User: The target is a YqcC family protein from Cellvibrionaceae: MNKQRAAIAVLLFKLETELRELQLWQNQPPSKEALASTQPFCLDTLELHQWLQFVFIKRISQLLDSGGALPNRCDITPYAEEYWPSSDSSFESLLSCLRQLDAAFVDNG
The starting binder is a nanobody: QVQLQESGGGLVQPGGSLRLSCAASGTLSSIKVLGWYRQAPGKERELVASIFRSGRIYYAESVEGRFTISRDNVKNTLYLQMNSLKPEDTAMYYCRDRGTGSWGQGTQVTVSS

Predicted structure:
């Protein structure tokens, strides 16, 4: 439990760093309407980097801070690989971070 | 960088059909998430249909059952078949590489009796 939470916290920090390095971290949040999407990953209203910044990182950080239960599975990588293909070396570090996050929620990773 | 060019728009009566095409200047197979968007006068641009690397397809509720997205990697072209058109479908339609954020120039669809 404590090792899993610590690993996830480190990976969230790395995820923010990777997004900033790729110029994908933005100051202006999406509209409330966009954030209210009922589609997985808000795929109809958000780009994936926006979902990561304003939904995923925000929610998991809140759960870590409050001691709340973490989800058992996030499965971000399959969607991210459709968005940012592994053949594009520009996204290699970001995708590696997402794979490690997915593993950390499921396993003792 | 892949450039996108839409075509196939036009004026059509309600209940009619149109087929939009989006030609890619580069290799379409390198684009993993493609979408058709539309923007009606006075409204924000909205996602109409998207096709993912896995072959998974998304349709907006307003067009589901009437529109069909497809891609032809041999012809390097993305399509949107639009059937049973309604006046509410009147908009500028855009093709987008959702991975890079690149947009086409758009093609006008007008449904008017």
Where do they meet?

Expert: Numbering runs sequentially along each chain. In the binder's CDR1 loop, Lys32 rests on target Pro85 and Val33 on Tyr83. In CDR2, Phe52 lies against the target's helical Tyr79 and Glu82, Ser54 hydrogen-bonds to Glu82, and Tyr58 covers target loop residues Gln39, Leu43 and Asp44. Framework Leu47 also touches Asp44. In CDR3, Arg96 forms a salt bridge with target Glu47, and Arg98 bonds to the Leu43 backbone. All structures and outcomes here are computed, not measured.

User: Before I order V33Y with Y58W, do these swaps hurt binding?

Expert: Yes, predicted binding suffers badly. No reliable complex emerges. Larger rings may crowd target Tyr83 or the loop around Leu43, but this round cannot separate the swaps.

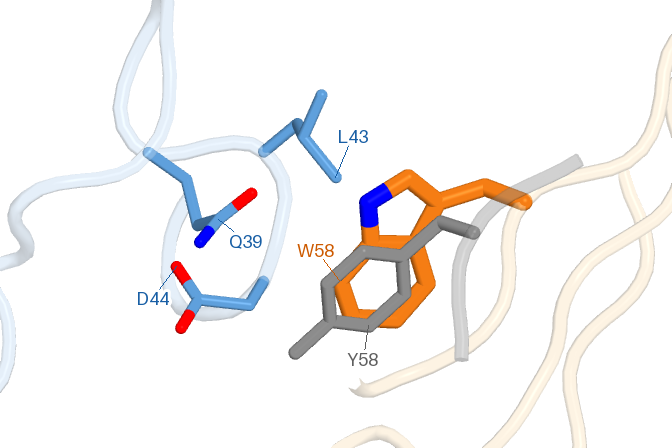
Y58W near target Gln39, Leu43 and Asp44, with the old side chain gray, the new orange and target residues blue. Here and below, any dashes link polar atoms that lie close in one sampled model; only those that persist from model to model count as bonds in the text.

User: Classify F52S with R96A: enhancing, neutral or detrimental?

Expert: Strongly detrimental, by prediction. The binder has no settled placement, plausibly because it gives up both the ring against target Tyr79 and the charge paired with Glu47.

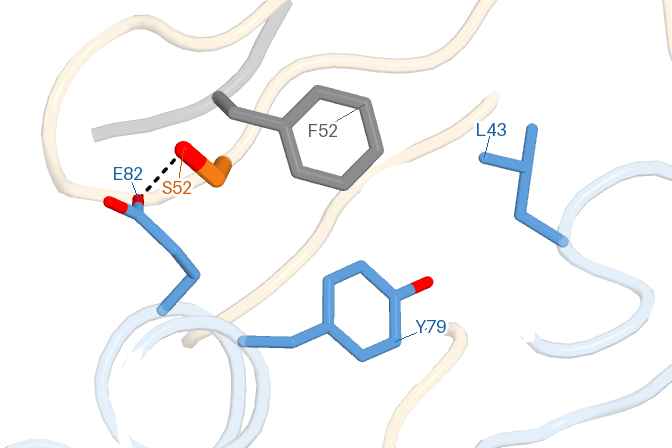
F52S beside target Leu43, Tyr79 and Glu82.

User: True or false: F52R with S54K makes a weaker binder.

Expert: True, it is predicted to be much weaker. Positive charges might seem suited to target Glu82, yet replacing the binder's ring and small hydroxyl there leaves no convincing fit.

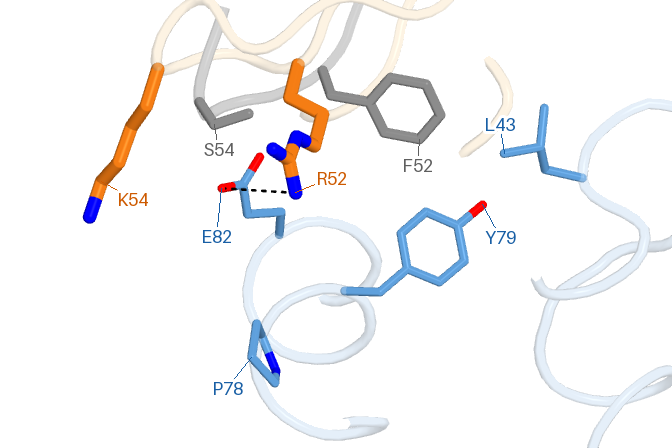
F52R and S54K near target Tyr79 and Glu82.

User: How does K32Y with Y58N rank against the running best?

Expert: Far below in predicted binding. The docking is uncertain. Asparagine may be too small to cover the target's Leu43 loop as tyrosine does, though the swap beside Pro85 could also contribute.

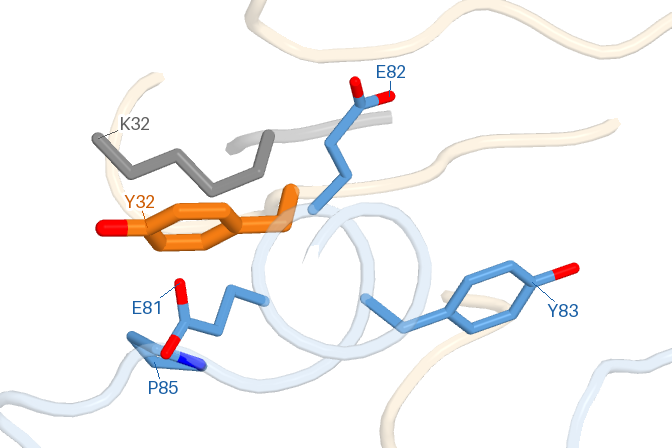
K32Y beside target Glu82, Tyr83 and Pro85.

User: Identify the impact of R96K on binding strength.

Expert: Predicted strength increases, making this the running best. Binder Lys96 keeps the salt bridge with target Glu47, and framework Tyr37 gains a hydrogen bond to the same glutamate. The slimmer lysine may leave room for both partners.

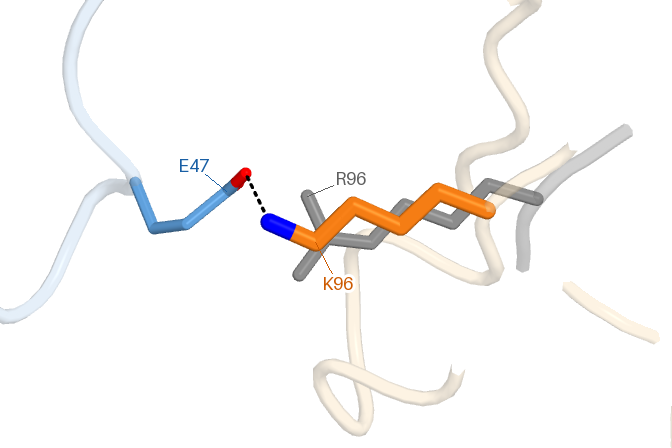
R96K beside target Glu47.

User: After V33H with F52N, does binding go down?

Expert: Yes, predicted binding drops sharply. No dependable arrangement appears. These polar side chains probably substitute poorly for the binder's hydrophobic contacts with target Tyr83 and Tyr79.

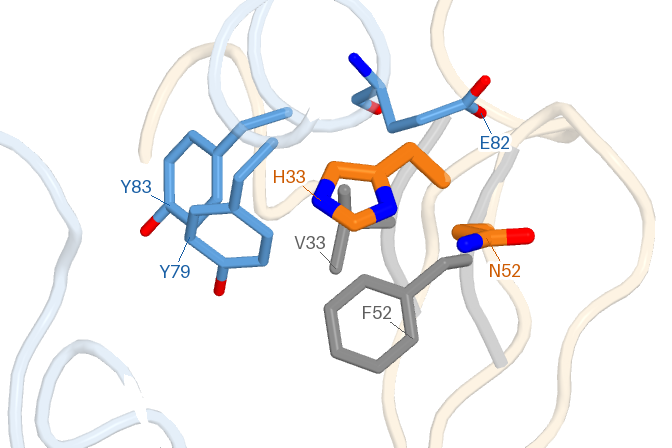
V33H and F52N near target Tyr79, Glu82 and Tyr83.

User: Before I order K32L with Y58W, does the pair hurt binding?

Expert: No, it is predicted to help, and both swaps join Lys96 in the running best. Binder Leu32 loses lysine's contact with target Pro85. Trp58 still covers target Gln39, Leu43 and Asp44, and adds a hydrogen bond to Gln39, a plausible source of the gain. Since tryptophan fits here, V33Y becomes the likelier problem in the first round.

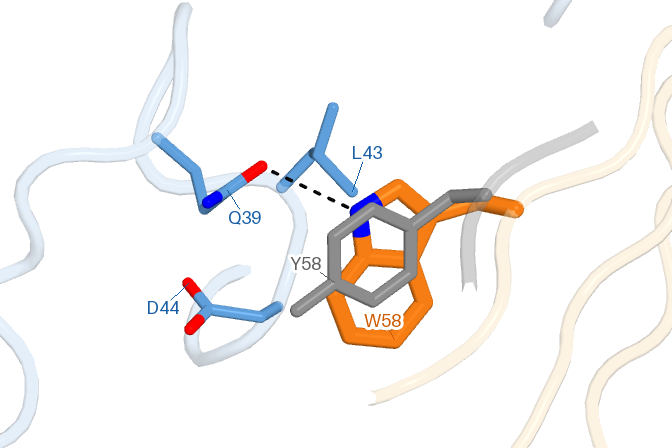
Y58W against target Gln39, Leu43 and Asp44.

User: Is S29G with R98K enhancing, neutral or detrimental?

Expert: Heavily detrimental to modelled affinity, with no trustworthy complex. Binder Ser29 has no lasting contact, whereas Arg98 bonds to the backbones of target Leu43 and Leu46 and pairs with Glu47. Lysine keeps the charge but probably cannot span those partners like arginine's broad tip. Glycine might also loosen CDR1.

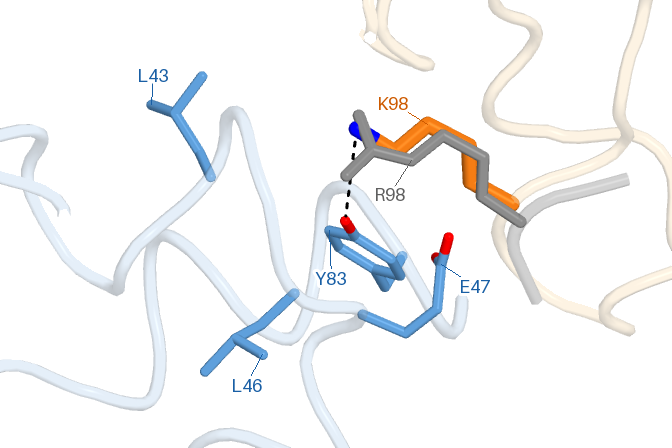
R98K near target Leu43, Leu46 and Glu47.

User: True or false: K96Y with G99F weakens binding.

Expert: True, expected binding is far weaker. The binder's position is unresolved. Tyrosine cannot keep the salt bridge to target Glu47, and phenylalanine may not fit where glycine just grazes target Tyr83 and Trp84.

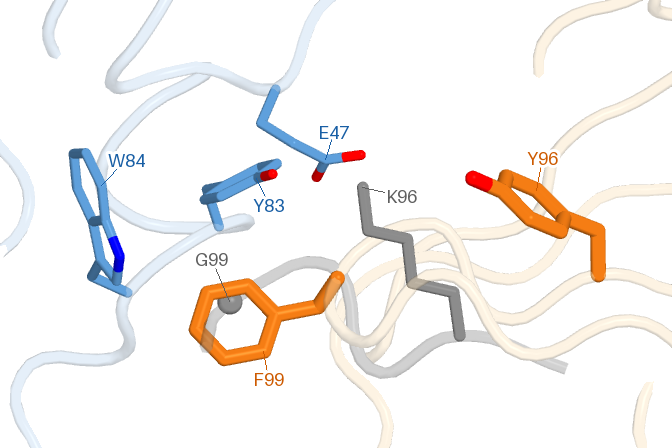
K96Y and G99F near target Glu47, Tyr83 and Trp84.

User: Where does L28I with L32Y rank against the running best?

Expert: Above it in predicted binding, so both swaps carry forward. Unlike leucine, binder Tyr32 rests on target Pro85 and hydrogen-bonds to Asp88, while binder Arg53 gains packing against Glu82. An aromatic ring suits proline and a hydroxyl suits aspartate, which may explain the gain. Binder position 28 has no steady contact before or after, so its share is unknown.

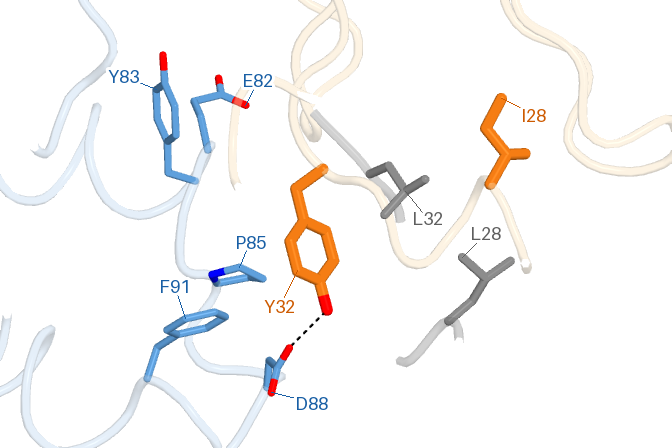
L28I and L32Y, with target Tyr83, Pro85 and Asp88.

User: What do W58Y and K96R together do to binding strength?

Expert: Computed strength decreases greatly. Binder Tyr58 still covers the loop but lacks the hydrogen bond to target Gln39, while Arg96 retains the Glu47 salt bridge. Elsewhere, binder Tyr32 and Arg53 lose their bonds to target Asp88 and Glu82, suggesting a shift across the interface.

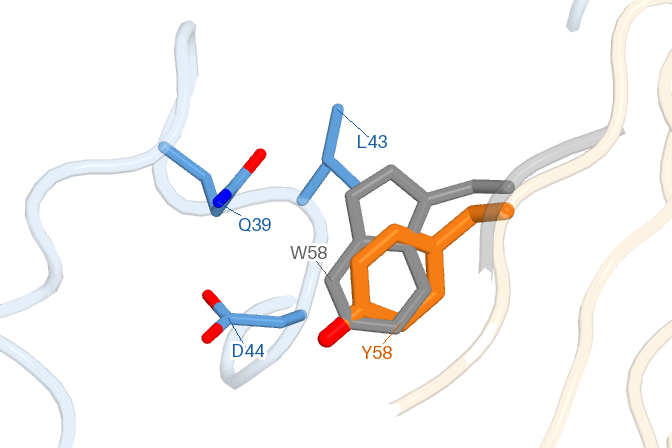
W58Y against target Gln39, Leu43 and Asp44.

User: Does binding fall after Y32L with R53I?

Expert: Yes, steeply, in the prediction. Binder Leu32 gives up target Pro85 and Asp88. Ile53 lies along target Glu82 through Pro85 and keeps a backbone bond to Glu82, but loses arginine's bond to the Glu81 backbone. Broader packing apparently fails to repay the lost hydrogen bonds.

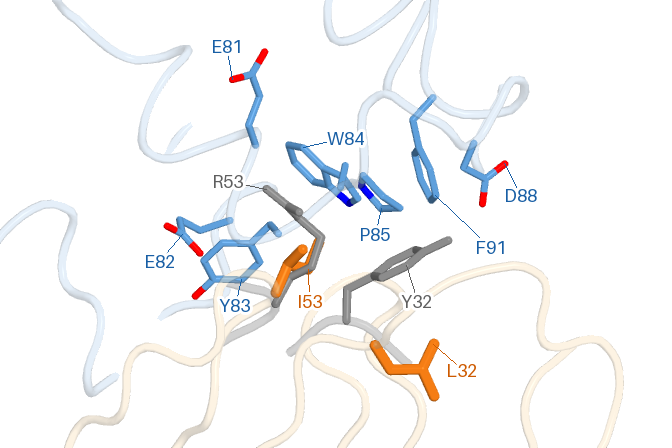
Y32L and R53I near target Glu81, Glu82, Pro85 and Asp88.

User: Before F52H with R53H goes on the order sheet, does it hurt binding?

Expert: Yes, modelled binding suffers severely. No clear docking emerges. Histidine is more polar than the phenylalanine on target Tyr79 and shorter than the arginine reaching Glu81, and either difference could matter.

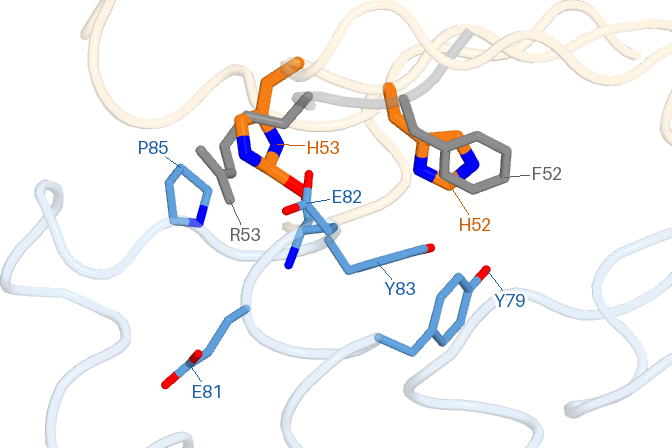
F52H and R53H near target Tyr79, Glu81 and Glu82.

User: Classify Y32W with S54R: enhancing, neutral or detrimental?

Expert: Very detrimental to predicted affinity. Binder Trp32 stays on target Pro85 but loses the bond to Asp88. Arg54 keeps its backbone bond to target Glu82, yet trades serine's side-chain bond for packing, with no salt bridge. Either missing hydroxyl may account for the drop.

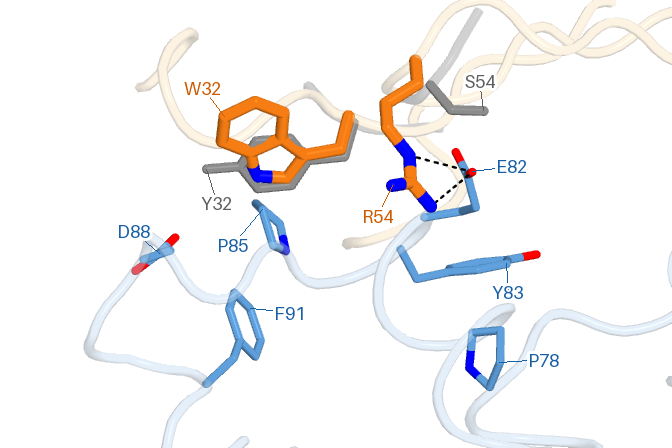
Y32W and S54R near target Glu82, Pro85 and Asp88.

User: True or false: R53I alone makes a weaker binder.

Expert: True, it is predicted to be weaker. Isoleucine again touches more of the target but forfeits the Glu81 backbone bond, and binder Trp58 loses packing against target Gln39. The penalty is smaller than with Y32L included, which supports a role for binder Tyr32.

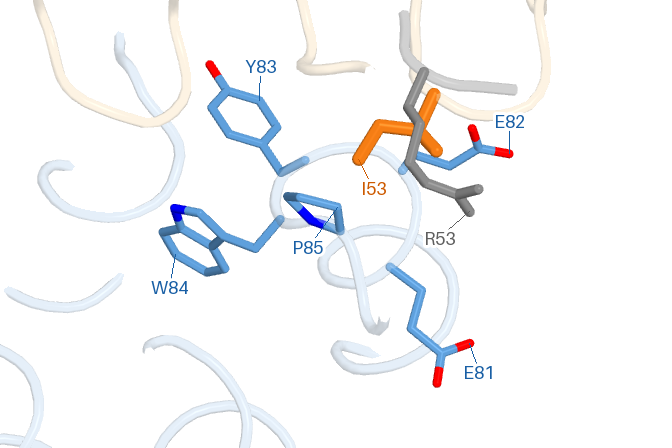
R53I beside target Glu81 through Pro85.

User: How does R53L rank against the running best?

Expert: Far below for expected binding. Binder Leu53 touches target Glu82 and Pro85 but makes neither of arginine's hydrogen bonds, and binder Tyr32 loses its bond to Asp88. Isoleucine keeps the Glu82 backbone bond, which may be why it costs less.

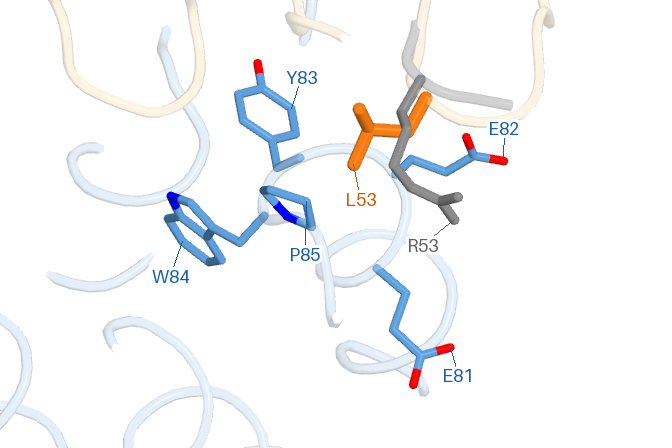
R53L beside target Glu81 through Pro85.

User: Identify the impact of F52A with R53N.

Expert: Predicted binding strength decreases drastically. No credible complex appears. Alanine removes the ring against target Tyr79 and Glu82, and asparagine probably falls short of the Glu81 backbone.

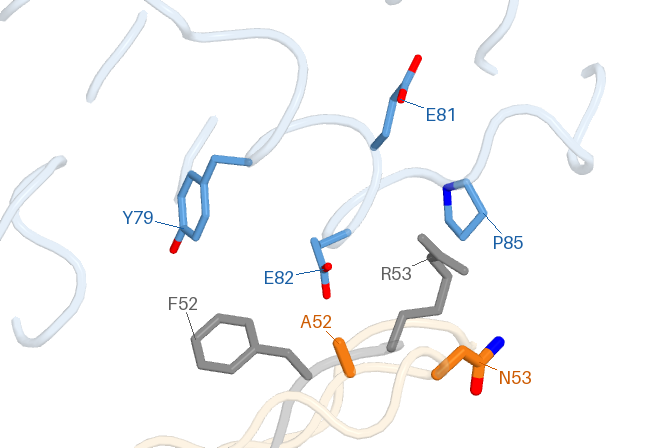
F52A and R53N near target Tyr79, Glu81 and Glu82.

User: Which design comes out best overall?

Expert: The one carrying L28I, K32Y, Y58W and R96K, with a confidently modelled interface and predicted binding far above the start: QVQLQESGGGLVQPGGSLRLSCAASGTISSIYVLGWYRQAPGKERELVASIFRSGRIWYAESVEGRFTISRDNVKNTLYLQMNSLKPEDTAMYYCKDRGTGSWGQGTQVTVSS

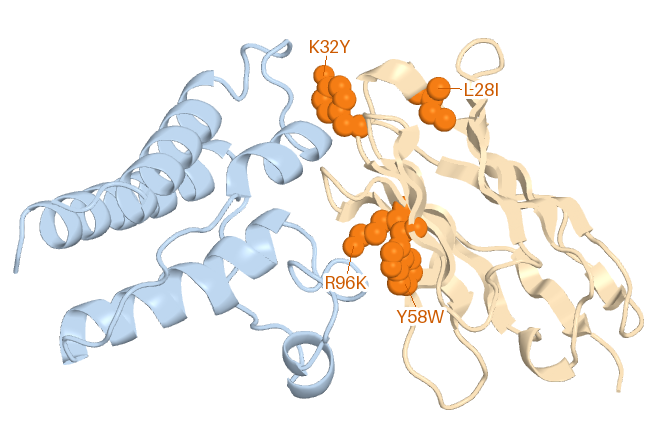
The final complex, with the target pale blue, the binder pale orange and side chains that differ from the start as orange spheres.

User: What does this target want from a binder?

Expert: The predictions favor aromatic packing combined with well-placed hydrogen-bond donors on an acidic surface. Along the target's Tyr79 to Asp88 stretch, they favor binder Tyr32 for its ring and hydroxyl, compact Val33, hydrophobic Phe52, long Arg53 reaching the backbone, and small Ser54 bonding to Glu82. Around target Gln39 to Glu47, they favor binder Trp58 over the loop, with Tyr37, Lys96 and Arg98 converging on Glu47.

They argue against aliphatic replacements for binder Arg53, against losing the Phe52 ring or the charge at 96, and against treating lysine and arginine as interchangeable. Adding positive charge near target Glu82 is no shortcut either. Only binder positions 53 and 96 are changed alone, so the other preferences are inferred from paired swaps and modelled contacts.